# Fitting a minibinder to the helices of FlbT

FlbT is a repressor of flagellar biosynthesis in Alphaproteobacteria. The site explored here is a helical surface that mixes aromatic and aliphatic side chains with polar ones.

The target sequence: MALVIDLKAGERVIIGEAVVTNGAQRTTLSIEGDVPILREKDILRPEDATTPCKRLYLAVQIMYVTGKASPLHEPYFQLAREIQLAAPSTVPLILEVNRNIIAGSYYRALKAAKRLVDYEAELTGHV

The starting 63-residue minibinder: MSSERRREAEAMIEYLEKEMRSSKRDRRRKAEAGKLSPWQAEYFEQMLEMIEEAIERYRRELQ

Backbone model:
């Protein structure tokens, strides 16, 4: 199956473990293979992971890009526990992330982690 | 505690108890299929502990 993506000038995308930066012209890529792809808008940089949920997202992002959960297992659970203790209502989303990690469905785990980040923003926005 | 908040806590406990049973069943199926690695077993253990802690916390809110 081929995935077709359009890249803006200068846009960065992670393909596999490589960071690919587009040149000065908009271009279209057709990618064949079962490889992780992470568009620039979905990339969370370490310096931007300023909340517990964003740090959890970053851990899952690494699992997705590398295809490996085992090296991140302990830091991931420390973050998940911190989040749960602060806001028990987050547990259903954390469970969804956990189930997908166990299944090796890292893209789906990343999407669930994004929803957790969004939920965190809603909690802090209700003042 | 408001009646609405009490009902929400009770619903969350019921959901979490259902999820705990589902997770134990999934772990059992993977173990029986020979597909439960040591890191996955640790992952299930940590997840079940998180569920139990969440249930306990909601129950304390109801007391």
């Amino acid at each position: 199956m081929a995935l077709v993506i359009d890249l803006k000038a200068g846009e960065r995308v992670i393909i596999g473990e490589a960071v690919v930066t587009n040149g000065a012209q908009r271009t279209t890529l057709s990618i064949e293979g079962d490889v992780p792809i992470l568009r620039e808008k979905d990339i969370l940089r370490p310096e931007d992971a300023t909340t517990p949920c964003k740090r959890l997202y970053l851990a899952v992002q690494i699992m997705y890009v590398t295809g490996k959960a085992s090296p991140l297992h302990e830091p991931y659970f420390q973050l998940a526990r911190e989040i749960q203790l602060a806001a028990p209502s987050t547990v259903p989303l954390i469970l969804e992330v956990n189930r997908n990690i166990i299944a090796g469905s890292y893209y789906r785990a990343l999407k669930a982690a994004k929803r957790l980040v969004d939920y965190e923003a809603e909690l802090t926005g209700h003042v | 505690m408001s009646s609405e908040r009490r009902r929400e806590a009770e619903a969350m406990i019921e959901y979490l108890e259902k999820e705990m049973r589902s997770s134990k069943r999934d772990r059992r199926r993977k173990a029986e299929a020979g597909k439960l690695s040591p890191w996955q077993a640790e992952y299930f253990e940590q997840m079940l502990e998180m569920i139990e802690e969440a249930i306990e916390r909601y129950r304390r809110e109801l007391q």

All structures and binding changes below come from a computational model, and none is measured. Each variant is built on, and compared with, the best design so far, called the working design. Mutations always refer to the binder.

## The second helix

Is Tyr43→Trp a neutral change for binding? No, the predicted benefit is large. The starting design cannot be placed reliably on FlbT, whereas Trp43 settles against the target's His73, Tyr76, Phe77, Ile101 and Ile102. The broader indole ring probably fills this largely nonpolar patch well enough to anchor the binder. This becomes the working design.

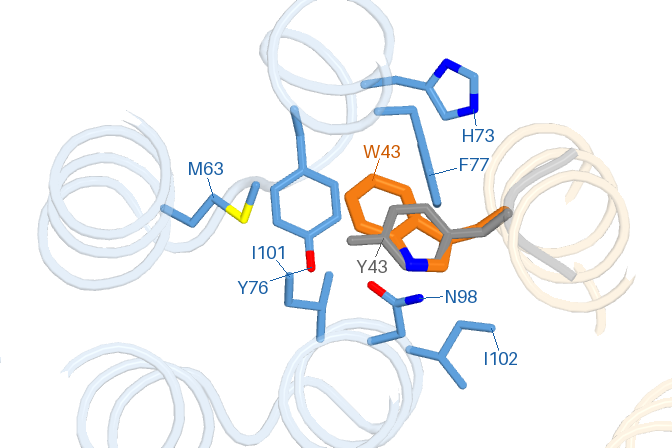
Tyr43→Trp near target His73, Tyr76, Phe77, Ile101 and Ile102, with the old side chain gray, the new one orange and target residues blue. These views use one predicted model apiece and draw its polar contacts as dashes; only those that persist from model to model count as bonds in the text.

Does Met50→Asn leave binding unchanged? No, predicted binding falls sharply. Met50 lies against the target's Phe77, Ala80, Arg81, Gln84 and Ile94. Asparagine keeps a backbone hydrogen bond to Gln84 but touches none of the others, and seems too short and polar for the space.

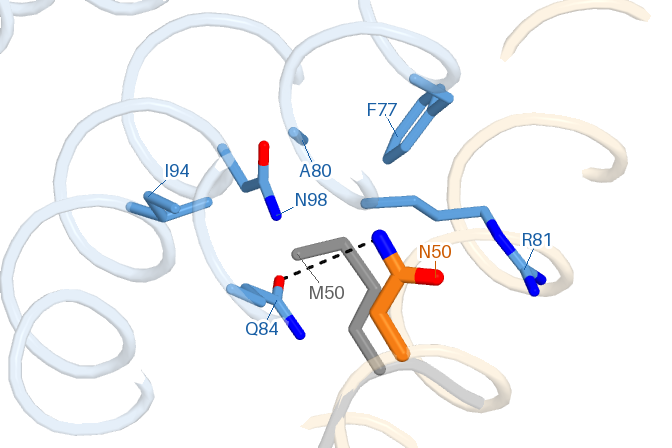
Met50→Asn beside target Phe77, Ala80, Arg81, Gln84 and Ile94.

## The first helix

Does Tyr15→Phe/Leu16→Glu sacrifice binding strength? Yes, a great deal is predicted to go. Tyr15 rests on the target's Pro92 and Leu16 grazes Val91 and Leu95, but the variant has no dependable placement. A charge beside nonpolar surface is a plausible cause, though the two mutations cannot be separated.

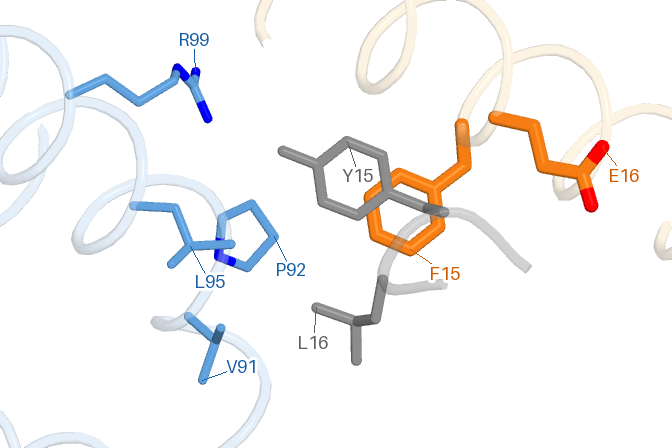
Tyr15→Phe/Leu16→Glu laid onto the earlier design's pose, near target Val91, Pro92 and Leu95.

Does Asp26→Ser improve the fit to the target? No, modelled binding worsens. Neither residue makes lasting contact with FlbT. Elsewhere, Trp43 gains a hydrogen bond to the backbone of target Asn98, and Trp39 loses target Ile101. The contacts offer no clear explanation.

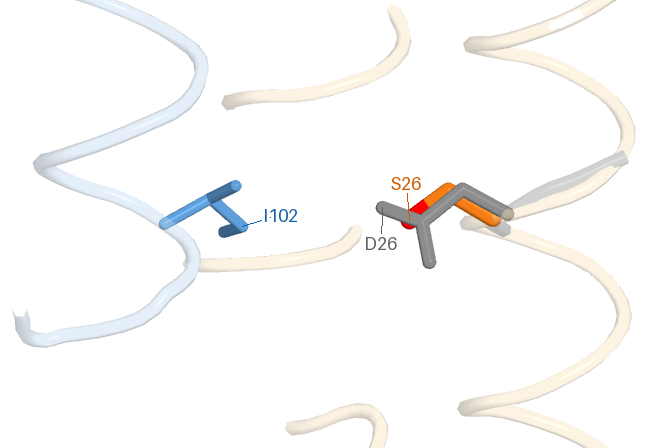
Asp26→Ser, shown with target Ile102.

After Met12→Arg, how does the binder compare with the working design? It is predicted to bind far worse. Methionine sits against the target's Pro92, while arginine only brushes Ser89. A charged side chain is probably a poor partner for the proline's nonpolar ring.

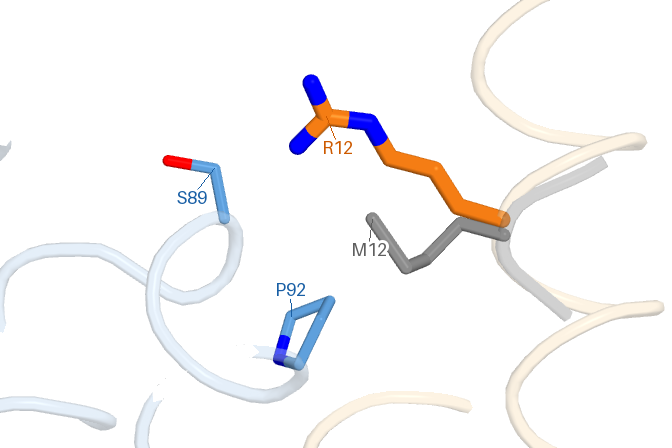
Met12→Arg beside target Ser89 and Pro92.

## Along the second helix

Would Phe44→His compromise the binder's hold? Yes, according to the model. Both rings touch the target's Ile102, but histidine is smaller and more polar, which likely suits an aliphatic neighbor less. Trp39 also loses target Ile101.

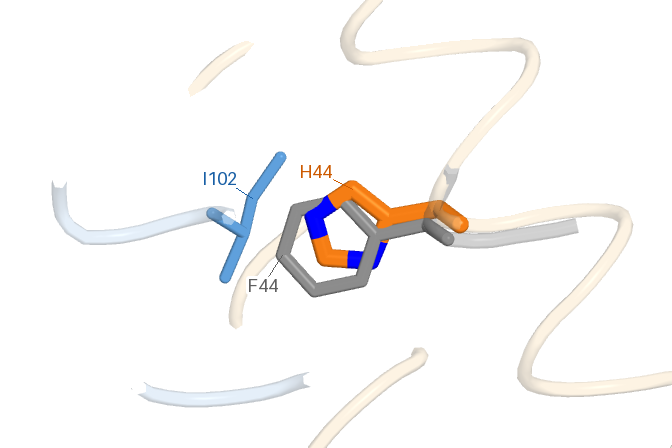
Phe44→His next to target Ile102.

Is Ala54→Lys a neutral change? No, it is predicted to be very damaging. Alanine fits against the target's Val91. Lysine instead reaches Pro88 and hydrogen-bonds to Gln84, while the binder's Met50 loses target Phe77, Ala80 and its own bond to Gln84. The long side chain appears to disturb a close fit.

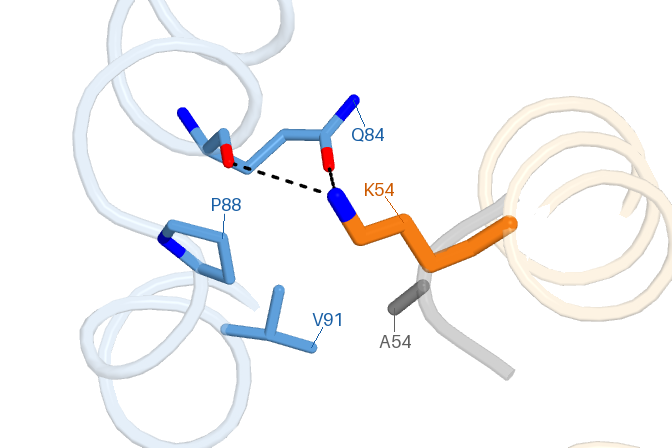
Ala54→Lys among target Gln84, Pro88 and Val91.

Does Trp39→Leu leave binding as it is? No, computed binding goes down. Tryptophan spans the target's Ala69, Ser70 and Ile101, whereas leucine meets Ser70 and His73. Trp43 picks up target Met63, but that apparently cannot replace the reach of the larger ring.

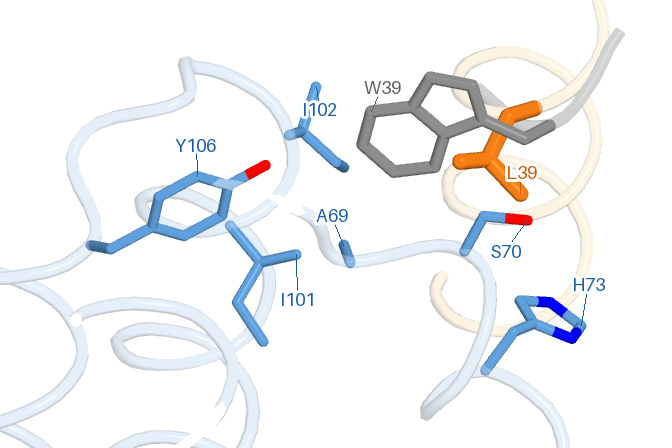
Trp39→Leu near target Ala69, Ser70, His73 and Ile101.

Does Glu42→Lys cost binding strength? No, predicted strength is about the same. Either side chain leans on the target's His73, and Trp43 gains a hydrogen bond to the backbone of target Asn98. The sign of the charge seems to matter little here. The working design keeps Glu42.

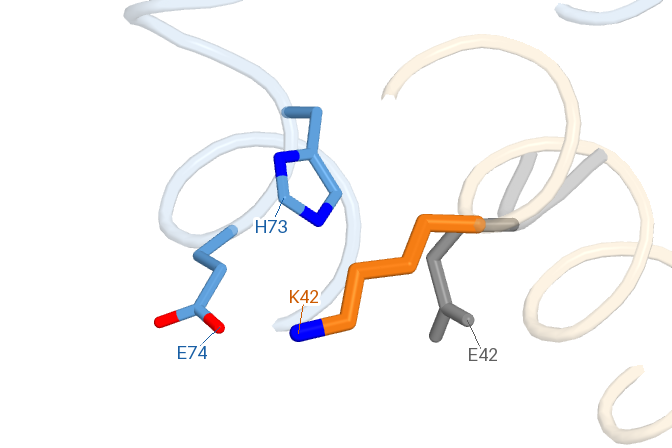
Glu42→Lys beside target His73 and Glu74.

## Facing the target's Pro92 and Leu95

Does Met12→Tyr make the surfaces more complementary? No, modelled binding is much worse. Tyrosine retains the contact with target Pro92 and adds a hydrogen bond to the backbone of Pro88, so the contacts alone don't explain the drop. Taken with the arginine result, it suggests that this spot prefers a slim, flexible, nonpolar side chain.

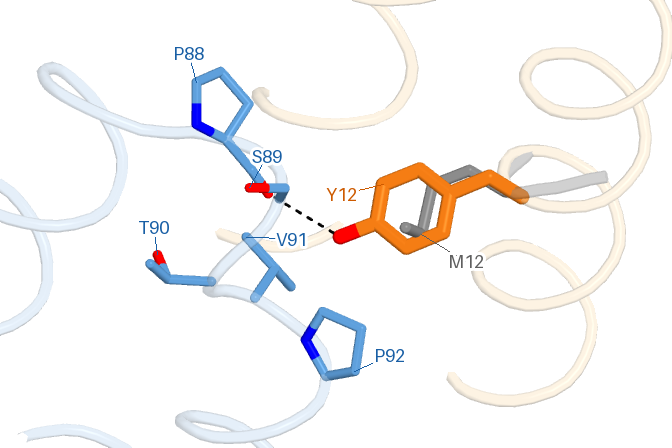
Met12→Tyr near target Pro88 and Pro92.

With Ile51→Trp, how does binding compare with the working design? The prediction is far worse. Both residues contact the target's Leu95. Tyr15 now reaches that leucine too, while Trp39 loses target Ile101. The bulky ring may be nudging the binder out of position.

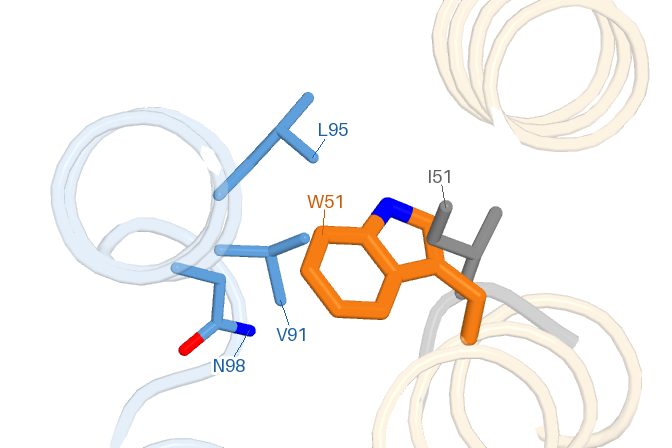
Ile51→Trp with target Val91, Leu95 and Asn98.

## Around the target's Arg81 and Ile102

Would Phe44→Met/Glu53→Asp loosen the binder's grip? Probably not, as the predicted hold stays about level. Met44 still covers the target's Ile102, Asp53 preserves the salt bridge to Arg81, and Trp43 adds target Met63 and Ala69. Each replacement keeps the essential chemistry, which may be why the pair is tolerated. It is not carried forward.

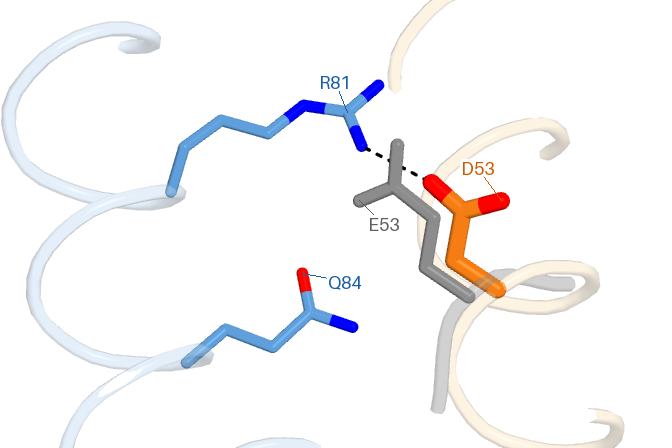
Glu53→Asp facing target Arg81 and Gln84.

Is Gln46→Gly neutral for binding? No, the model finds it beneficial. Glutamine touches the target's His73 and Phe77 and hydrogen-bonds to Arg81, while glycine only skims Phe77. Met50 also loses target Phe77, Ala80 and Arg81. In exchange, Trp43 reaches target Met63 and Ala69, and Glu42 gains a backbone hydrogen bond to His73. Removing the side chain may let this part of the helix sit closer. Gly46 joins Trp43 in the working design.

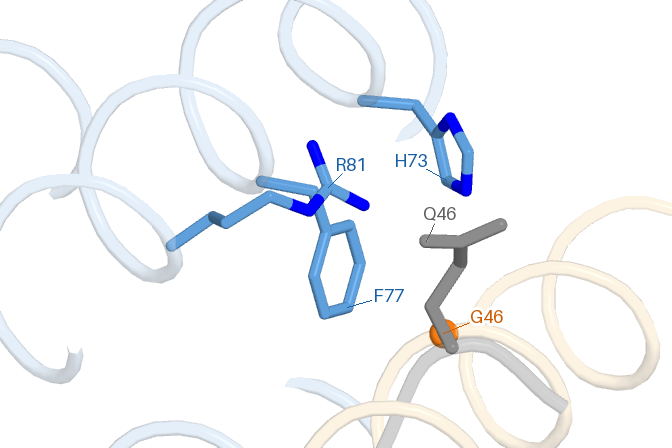
Gln46→Gly near target His73, Phe77 and Arg81.

Does Lys30→Phe/Ile51→Leu leave binding unchanged? No, predicted binding declines. Phe30 makes fuller contact with the target's Ile102 than lysine does, and Leu51 stays on Leu95. Glu53 comes against target Arg81 but gives up a hydrogen bond to Gln84, while Met12 loses target Pro92 and Ala54 loses Val91. These losses may outweigh the gains, though neither mutation can be singled out.

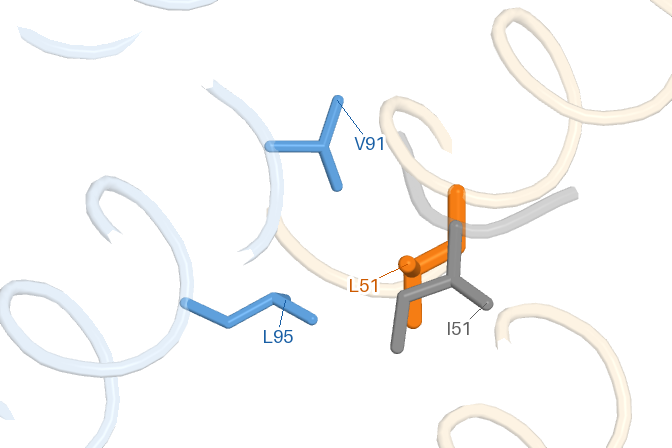
Ile51→Leu beside target Val91 and Leu95.

## The edges of the interface

Does Leu16→Val/Tyr58→Glu sacrifice strength? Yes, the computed loss is large. Leu16 lightly touches the target's Val91 and Leu95, and Tyr58 lies against Pro88. With both replaced, the model no longer settles on a trustworthy arrangement. Losing the ring, shortening the leucine, or both could be responsible.

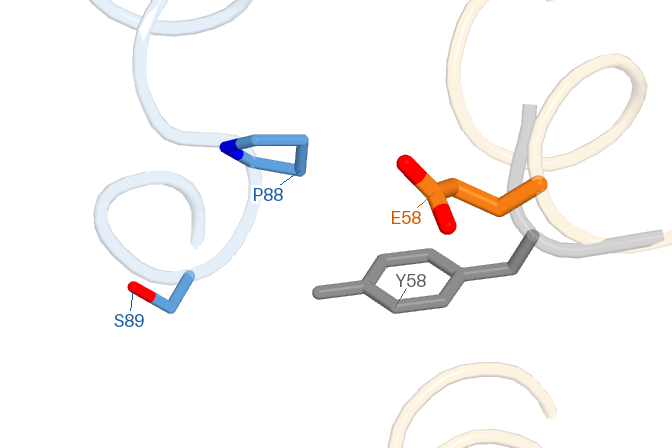
Tyr58→Glu laid onto the earlier design's pose, near target Pro88 and Ser89.

Does Phe44→His improve the fit now that Gly46 is present? No, predicted binding worsens again. Histidine still meets the target's Ile102, and this time Glu53 loses its hydrogen bond to target Gln84. Since methionine is tolerated in the earlier pair, nonpolar character probably matters more here than having a ring.

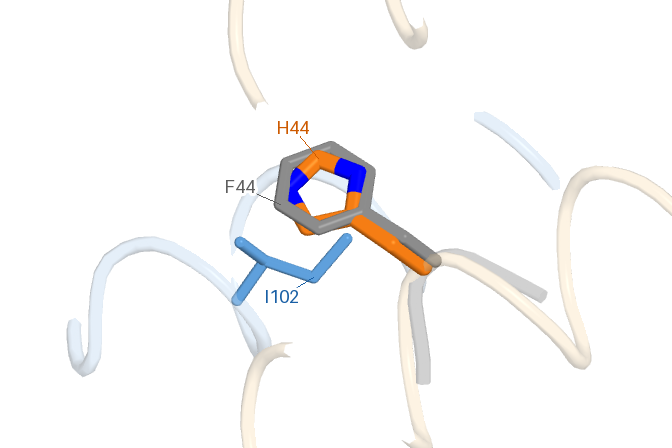
Phe44→His with target Ile102.

## Between the target's Gln84 and Leu95

Following Met50→Ala, how does the binder measure up to the working design? It is expected to bind much worse. Met50 now lies against the target's Ile94 and Leu95. Alanine reaches neither and offers only a backbone hydrogen bond to Gln84, while Glu53 loses its bond to that residue. As with asparagine, a short side chain likely leaves the space underfilled.

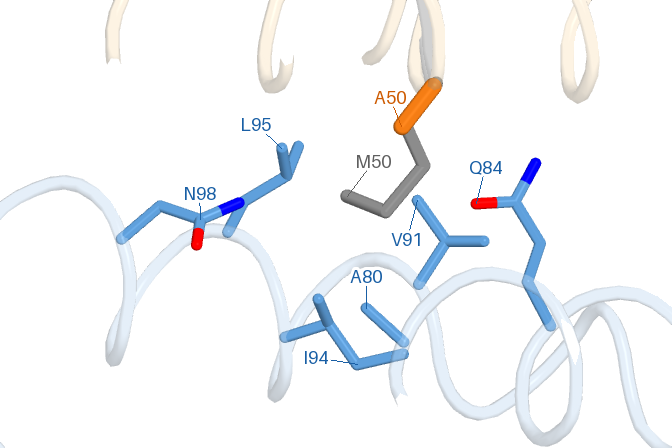
Met50→Ala near target Gln84, Ile94 and Leu95.

Would Met50→Ile/Arg57→Gln weaken the hold? Unlikely, as it is predicted to tighten. Ile50 trades the target's Ile94 and Leu95 for Ala80, Arg81, Gln84 and Val91. Gln57 keeps arginine's contact and backbone hydrogen bond with target Leu85, and adds a bond to Gln84 and a contact with Pro88. Tyr58 gains a hydrogen bond to the backbone of target Ser89, although Glu42 and Glu53 lose theirs to target His73 and Gln84. Compact nonpolar bulk and a well-placed amide could both help, and the pair enters the working design together.

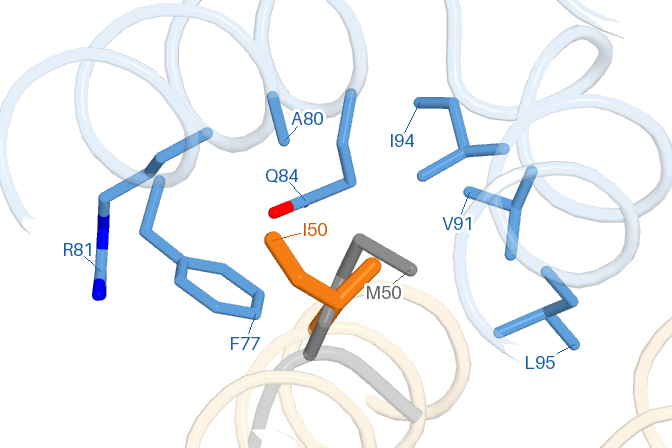
Met50→Ile among target Ala80, Arg81, Gln84, Val91, Ile94 and Leu95.

Is Ile51→Pro a neutral change? No, the predicted harm is severe. Isoleucine rests against the target's Leu95, but proline makes no consistent contact and the binder shifts position. Trp39 loses target Ile101, and both Gln40 and Trp43 lose Ile102. Proline cannot donate a backbone hydrogen bond, so it probably distorts the helix carrying most of the interface.

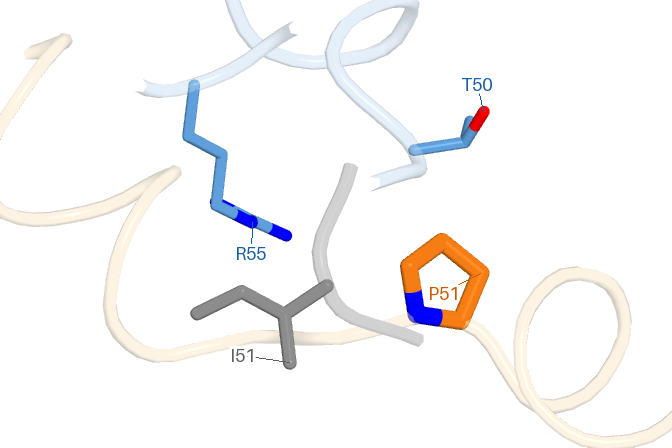
Ile51→Pro with the old binder laid onto the new pose, near target Thr50 and Arg55.

## What FlbT wants from a binder

The best design overall carries Tyr43→Trp/Gln46→Gly/Met50→Ile/Arg57→Gln. It has a confidently modelled interface and is predicted to bind far better than the start.

Its sequence: MSSERRREAEAMIEYLEKEMRSSKRDRRRKAEAGKLSPWQAEWFEGMLEIIEEAIEQYRRELQ

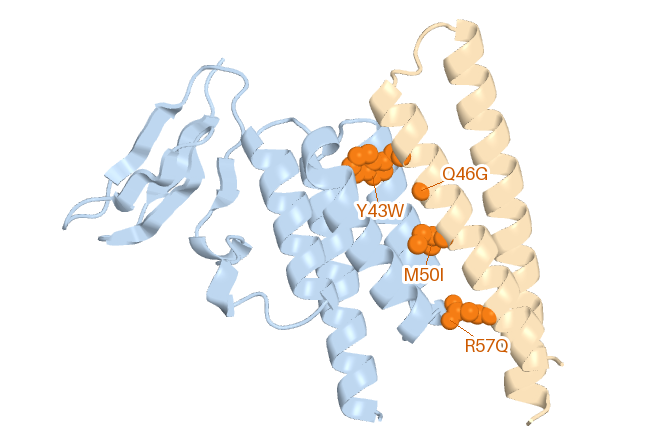
The final complex, with the target pale blue, the binder pale orange and the side chains that differ from the start as orange spheres.

The predictions favor an interface led by the binder's second helix. Tryptophan at 43 fills the patch around the target's Tyr76, Phe77, Ile101 and Ile102, with a second tryptophan at 39 alongside. Nonpolar residues at 44 and 47 cover target Ile102, and glycine does better than glutamine at 46. Farther along, the model prefers methionine or isoleucine at 50, isoleucine at 51 against target Leu95, and a small alanine at 54 against Val91.

At the rim, the favored design has Gln57 and Tyr58 hydrogen-bonding to the target's Gln84, Leu85 and Ser89, although neither is tested alone. From the first helix, Met12 and Tyr15 cover target Pro92, and Glu19 forms a salt bridge with Arg99.

The predictions argue against short side chains at 50, histidine at 44, leucine at 39, arginine or tyrosine at 12, lysine at 54, and tryptophan or proline at 51. They also favor keeping Asp26, despite its lack of steady contact. Across the site, a snug nonpolar fit appears to count for more than an extra hydrogen bond.